# Mutational analysis of a nanobody designed against an Hpt domain-containing protein

The target is an Hpt domain-containing protein from Paracoccaceae, and the sequence used may represent a single domain. The binding site lies on helices and combines a hydrophobic surface with several polar and charged residues.

Target sequence: MTARICDQMQLDALLSLGGRALSDQFVADLARCETHFIEALGVASTDKRQGLELARRALHELRGIALTVGATSLSRQCAKAEALCDLGHLQDVVEARAEILATCDALTKLIRDYPEGTSL

Starting nanobody (VHH) sequence: QVQLQESGGGLVQAGGSLRLSCAASGSDDDFLVWGWYRQAPGKEREFVAGIFGGRFTLYADSVKGRFTISRDNAKNTVYLQMNSLKPEDTAVYYCAVGDAGHIGKLLILTPEYAYWGQGTQVTVSS

A model of the two together, with the target as the first chain:
Amino acid sequence: MTARICDQMQLDALLSLGGRALSDQFVADLARCETHFIEALGVASTDKRQGLELARRALHELRGIALTVGATSLSRQCAKAEALCDLGHLQDVVEARAEILATCDALTKLIRDYPEGTSL
Amino acid sequence: QVQLQESGGGLVQAGGSLRLSCAASGSDDDFLVWGWYRQAPGKEREFVAGIFGGRFTLYADSVKGRFTISRDNAKNTVYLQMNSLKPEDTAVYYCAVGDAGHIGKLLILTPEYAYWGQGTQVTVSS
């Protein structure tokens, strides 16, 4: 059941109207935000304050995409990690990385494989 | 509570342009979803254009290539630039806003999930 990845009714409504162009935009933006999050944690290894601020921004944007497509698990993971960034809890953000990336990858695959985006 | 103020409607000849504005007050949520809808006399209200996630845009097929939706975050205002207007575009245009978790319901016109403006009349003469 895909309810843990996203709200299927919400995704259906968006992609039925927006088609392949919209699904490609979501996939591209998810990948960009994921890359920015990974890079931010790299920055945090030498500049904690700057790295956490960059991570918070990437997580905020990722949360916005997740809310838009009805990806409740990803949105909650991002919100929690955002709060940890605000608290300065770098190690906790680093420990959350694997789950966030796995959920983001699962969402990306689901959107990429959406029926209107898979055939001509 | 979110309040919406539309402006920019009016009378224009076919082929002309208008720019509608919708200013919001009472919310500073980064995750708001904005939409323009229209209702011609005797017709049901229909989706025209939407903007969400700060950069994602959607258009009804009837307006693609002629209308452009945009947002000015500093002014909490959304615009609808309407070019190459046709008599068929004559309608009352409504601005609507809701949170991202309800975008699917907003797109299928479930009005209890959004805040709506009062509407602005657009009339395109032949």

Residues are numbered sequentially along each chain, without an antibody numbering scheme. In the starting complex, the binder's CDR1 meets the target from His60 to Leu67. CDR2 covers target Leu14, Leu17, Leu22 and Phe26, and its Arg55 forms salt bridges with target Asp29 and Glu61. CDR3 reaches target residues including Gln10, Leu14 and Thr68.

All structures and changes in binding are computational predictions, not laboratory measurements. Each round mutates the best design so far and is compared with it.

## Round 1: Leu58

Isoleucine in place of Leu58, in CDR2, leaves the ranking about the same. Leucine rests against target Leu17, and isoleucine also reaches Gly18 and Leu22. The wider contact brings no evident advantage, so leucine stays.

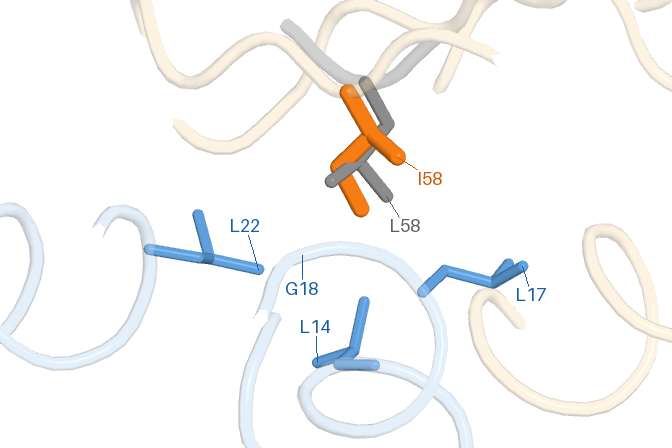
Isoleucine (orange) in place of binder Leu58 (gray), with target Leu14, Leu17, Gly18 and Leu22 in blue. Here and below, any dashes link polar atoms that lie close in one sampled model; a bond that most other predictions lack is treated as absent in the text.

## Round 2: Phe31

Tryptophan in place of Phe31, in CDR1, is predicted to impair binding. Phenylalanine lies across target His60, Arg63, Gly64 and Leu67, where the glycine leaves room for a ring on the helix surface. The tryptophan variant cannot be placed reliably, so excess bulk is only a possible explanation. Phe31 is retained.

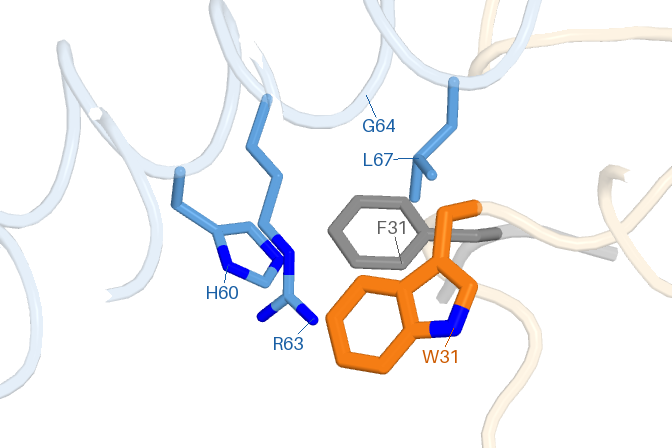
Tryptophan in place of binder Phe31, with target His60, Arg63, Gly64 and Leu67.

## Round 3: Gly53

With leucine in place of Gly53, in CDR2, the design ranks higher and is carried forward. Glycine only grazes target Thr68, whereas leucine settles against Gly64 and Ile65, plausibly filling a gap with nonpolar surface. Binder Ala100 also gains contact with target Thr68, and the backbone of binder Gly101 hydrogen-bonds to target Gln10, although binder Phe56 loses target Ile65.

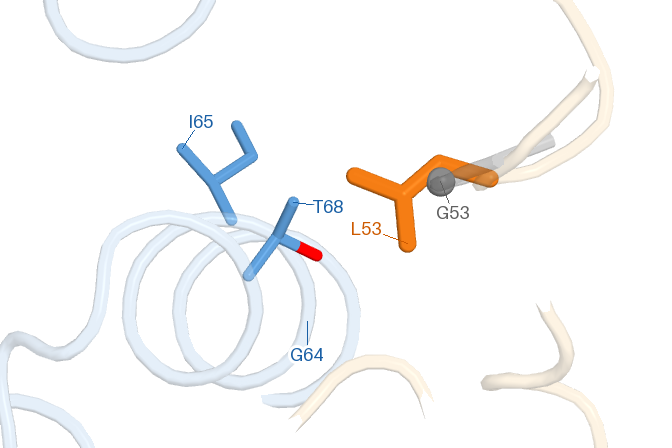
Leucine in place of binder Gly53, with target Gly64, Ile65 and Thr68.

## Round 4: Gly101

Glutamate in place of Gly101, in CDR3, has little effect on predicted binding. The backbone hydrogen bond to target Gln10 persists, and the new side chain meets target Leu67. Binder Lys64 also hydrogen-bonds to the backbone of target Leu17. These additions do not lift the ranking, and glycine is kept.

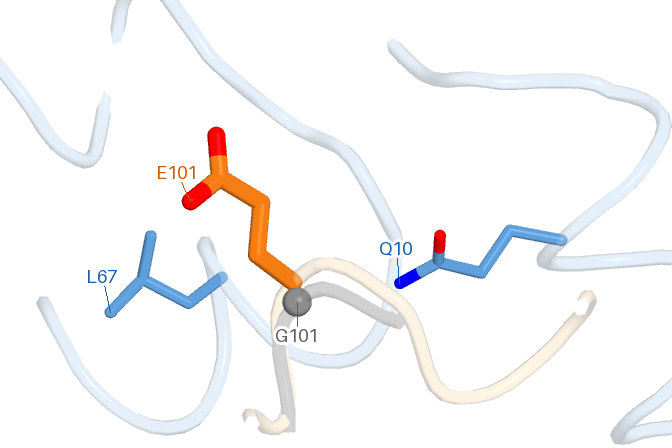
Glutamate in place of binder Gly101, with target Gln10 and Leu67.

## Round 5: Phe56, Lys105 and Ile108

This round combines tyrosine in place of Phe56 (CDR2), arginine in place of Lys105 and leucine in place of Ile108 (both CDR3). Together they are predicted to improve binding, and all three are adopted.

Tyrosine preserves the ring's packing against target Leu22, Gln25 and Phe26, and turns a simple contact with target Asp29 into a hydrogen bond, as suits a hydroxyl beside a carboxylate. Binder Leu108 meets target Met9, where isoleucine has no stable partner, while position 105 makes no lasting contact before or after. Binder Lys64 gains a hydrogen bond to the backbone of target Leu17. The benefit cannot be assigned to any one mutation.

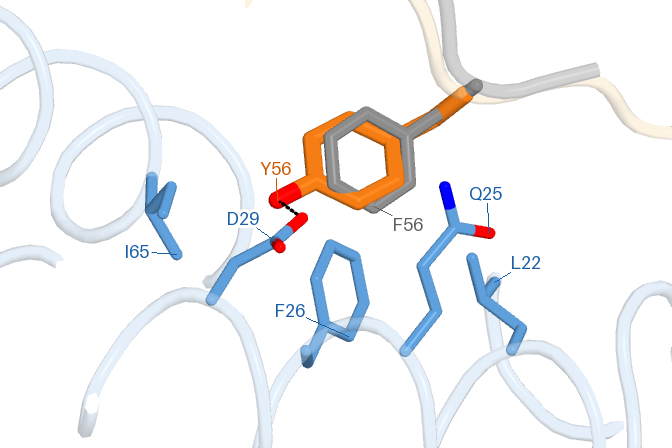
Tyrosine in place of binder Phe56, with target Leu22, Gln25, Phe26, Asp29 and Ile65.

## Round 6: Phe31

Methionine in place of Phe31 ranks lower and is discarded. It keeps contact with target His60 and Gly64 but gives up Arg63 and Leu67. Binder Ala100 also loses target Leu67 and Thr68, while binder Leu108 gains target Ala13. Taken with the tryptophan result, this suggests that the patch favors the size and flat shape of a phenyl ring.

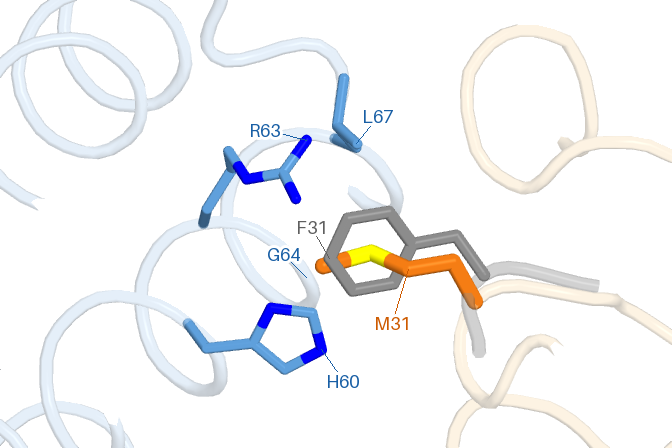
Methionine in place of binder Phe31, with target His60, Arg63, Gly64 and Leu67.

## Round 7: Leu53

Predicted binding is essentially unchanged with isoleucine in place of Leu53. The side chain still meets target Gly64 but no longer Ile65. Elsewhere, binder Phe52 and Ala100 lose some packing, while binder Arg55 and Leu58 gain some. Covering target Gly64 may be the useful feature that the two isomers share. Leucine remains.

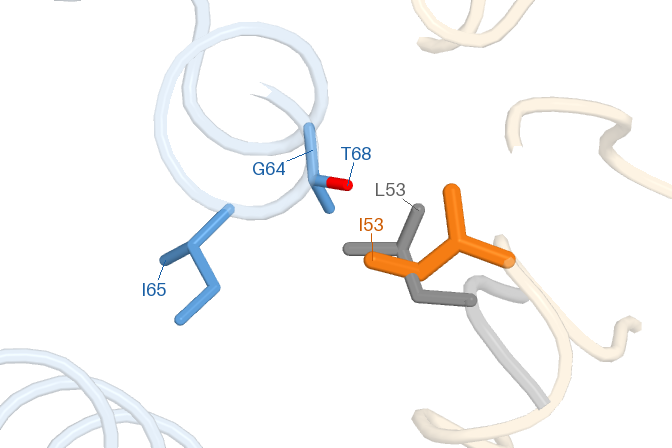
Isoleucine in place of binder Leu53, with target Gly64, Ile65 and Thr68.

## Round 8: Asp30

Glutamate in place of Asp30, in CDR1, is predicted to diminish binding. Both acids hydrogen-bond to target His60, and glutamate also leans against it. However, binder Lys64 loses its bond to target Leu17, and binder Ala100 loses target Leu67 and Thr68. The longer side chain may keep its local bond by shifting the rest of the interface. Aspartate is retained.

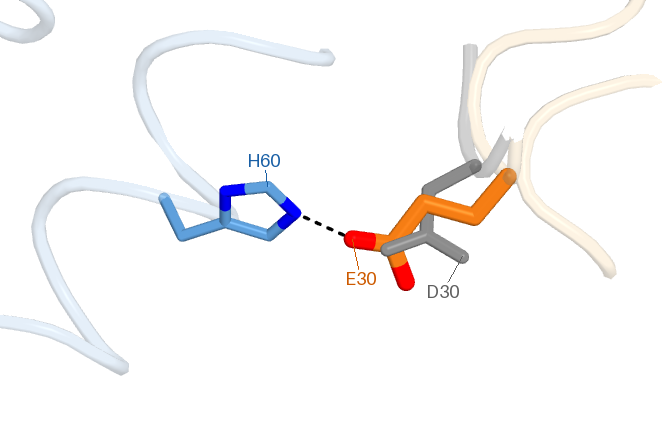
Glutamate in place of binder Asp30, with target His60.

## Round 9: Ala100

Leucine in place of Ala100, in CDR3, is predicted to boost binding and is carried forward. Alanine touches target Leu67 and Thr68, whereas leucine lies against Gly64 and Thr68. The larger hydrophobic side chain probably covers the exposed helix at the glycine more fully. This apparently outweighs the contacts lost between binder Phe52 and target Leu14, and between binder Ile103 and target Thr68.

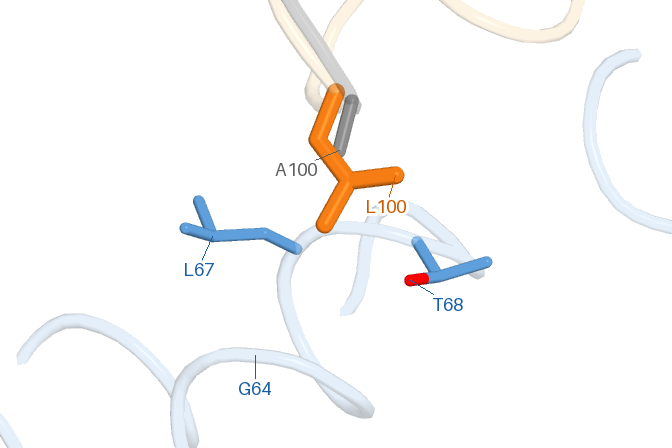
Leucine in place of binder Ala100, with target Gly64, Leu67 and Thr68.

## Round 10: Gly101

With phenylalanine in place of Gly101, the design ranks far lower, and glycine stays. The ring meets target Leu67 and binder Phe52 regains target Leu14, but the backbone hydrogen bond to target Gln10 disappears. Since glutamate keeps that bond and is tolerated in round 4, the likely problem is a bulky ring displacing the loop, perhaps aggravated by the neighboring Leu100 now present.

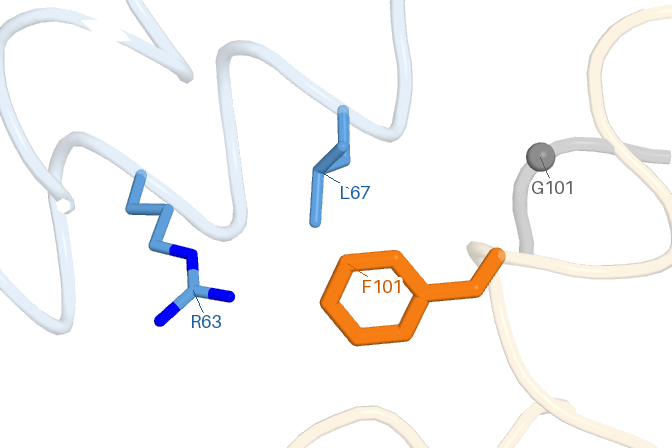
Phenylalanine in place of binder Gly101, with the old binder laid onto the new pose beside target Arg63 and Leu67.

## Round 11: Gly104

Proline in place of Gly104, in CDR3, is predicted to impair binding and is not kept. Glycine only brushes target Gln10 and Ala13. Proline rests against Gln10, but binder Ile103 loses its own contact with that residue, and binder Phe52 loses target Phe26. Proline's restricted backbone may disturb a loop shape that glycine permits.

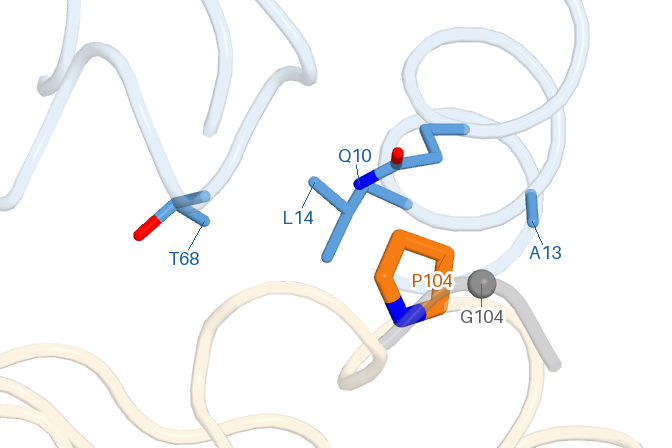
Proline in place of binder Gly104, with target Gln10, Ala13, Leu14 and Thr68.

## Round 12: Leu100

The variant with proline in place of Leu100 ranks lower. Packing moves from target Gly64 and Thr68 to Leu67, and the backbone hydrogen bond to target Gln10 passes from binder Gly101 to the proline. Binder Phe52 regains target Leu14. Like alanine, proline seems too compact to reach target Gly64, and leucine is retained.

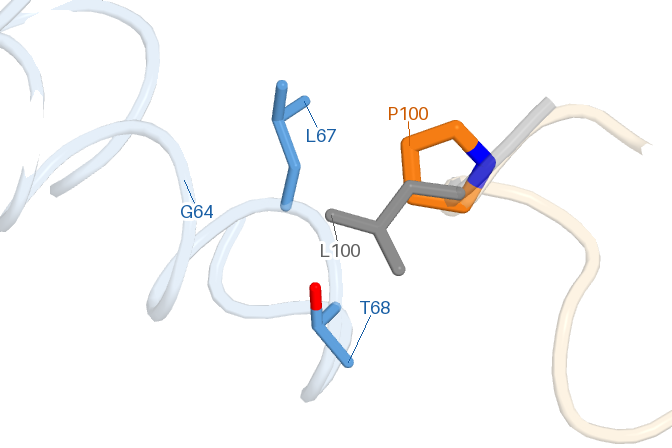
Proline in place of binder Leu100, with target Gly64, Leu67 and Thr68.

## Round 13: Leu100

Glutamate in place of Leu100 is predicted to diminish binding sharply and is rejected. It trades packing against target Gly64 and Thr68 for a salt bridge with Arg63 and contact with Leu67. Meanwhile, binder Asp30 loses its hydrogen bond to target His60, and binder Phe31 loses target His60 and Arg63. The charge pair appears to be poor compensation for lost hydrophobic cover and a disturbed CDR1.

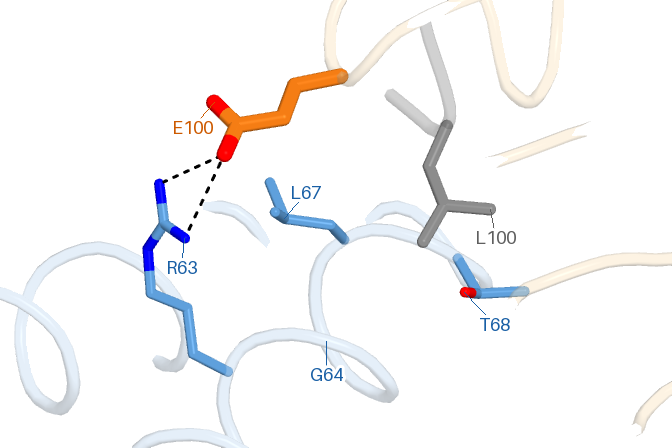
Glutamate in place of binder Leu100, with target Arg63, Gly64, Leu67 and Thr68.

## Round 14: Ile103

Asparagine in place of Ile103, in CDR3, ranks lower than the best design so far. Isoleucine sits against target Gln10 and Leu14, whereas asparagine finds no consistent partner. Binder Gly101 also loses its bond to target Gln10, and binder Leu107 loses target Ala13, while CDR2 contacts rearrange. A hydrophobic side chain here probably helps seat the loop, and isoleucine stays.

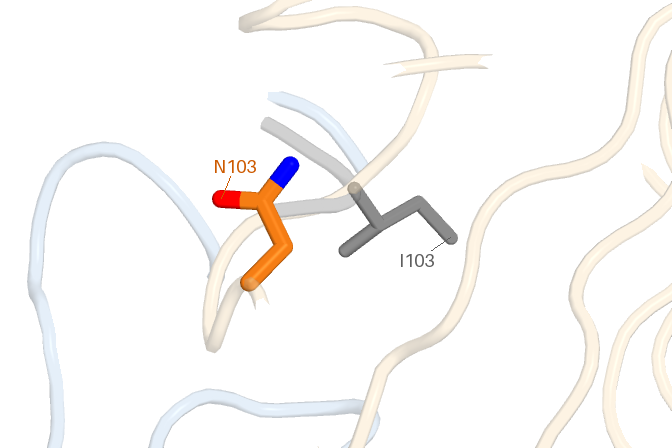
Asparagine in place of binder Ile103, with the old binder laid onto the new pose and no target residue close enough to draw.

## Round 15: Leu108

Isoleucine in place of Leu108, a return to the starting residue, ranks about the same. Leucine has no stable target contact in the best design so far, and isoleucine only skims target Met9, while binder Ile103 regains target Thr68. Leucine is kept, although this part of round 5 appears to matter little in the present design.

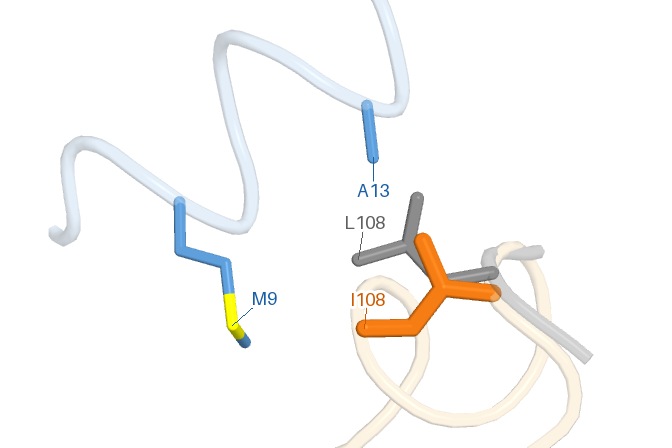
Isoleucine in place of binder Leu108, with target Met9 and Ala13.

## Round 16: Tyr59

Glutamate in place of Tyr59, in CDR2, makes no appreciable difference to predicted binding. Either residue has only marginal contact with target Leu17, which may explain why such different chemistry is tolerated. Binder Phe52 regains target Leu14 without evident benefit, and tyrosine remains.

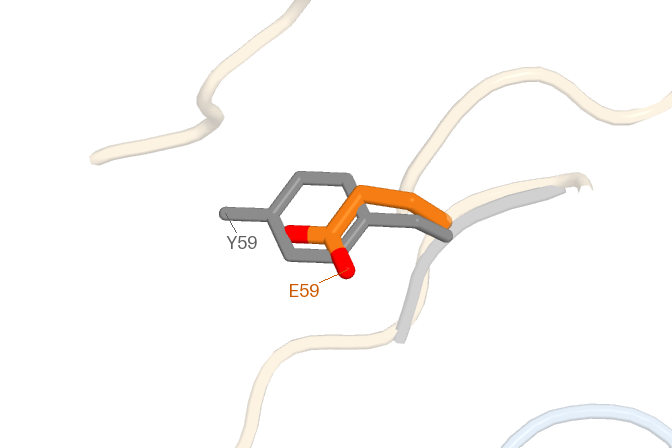
Glutamate in place of binder Tyr59, with no target residue close enough to draw.

## Final design and interface preferences

The best design overall comes from round 9 and carries Leu53, Tyr56, Leu100, Arg105 and Leu108. It ranks far higher than the starting nanobody, and its interface is predicted with confidence.

Final sequence: QVQLQESGGGLVQAGGSLRLSCAASGSDDDFLVWGWYRQAPGKEREFVAGIFLGRYTLYADSVKGRFTISRDNAKNTVYLQMNSLKPEDTAVYYCAVGDLGHIGRLLLLTPEYAYWGQGTQVTVSS

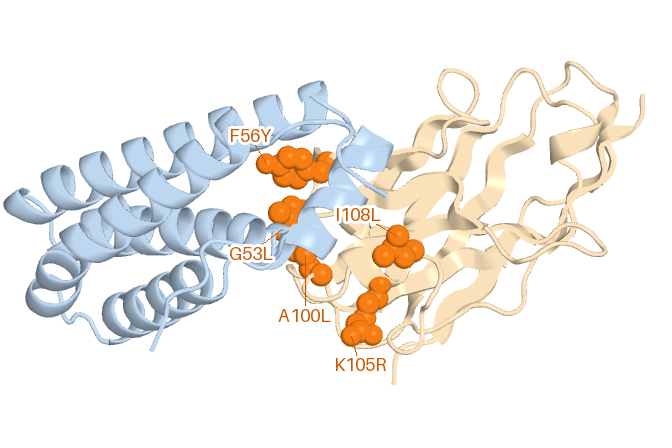
The final complex, with the target in pale blue, the binder in pale orange and side chains that differ from the start as orange spheres.

The predictions favor hydrophobic cover around target Gly64, supplied by a phenyl ring at binder position 31, leucine or isoleucine at 53 and leucine at 100. They also favor a CDR3 seated against target Gln10 and Leu14, with hydrophobic Ile103, flexible Gly104 and a backbone hydrogen bond from position 101.

Binder Phe52 and Tyr56 provide aromatic packing around target Phe26, while binder Phe47, Leu58 and Leu107 cover target Leu17. Polar links run from binder Asp30 to target His60, from binder Tyr56 to target Asp29, from binder Arg55 to target Asp29 and Glu61, and from binder Lys64 to the backbone of target Leu17. Most of these residues are not tested individually, so their roles rest on the modelled structure. Binder positions 58, 59 and 108 tolerate the alternatives tried.

The predictions disfavor tryptophan or methionine at binder position 31, a longer acid at 30, proline at 100 or 104, asparagine at 103 and, most strongly, glutamate at 100 or phenylalanine at 101. A new contact, even a salt bridge, is not favored when it costs the packing around target Gly64 or the backbone hydrogen bond to target Gln10.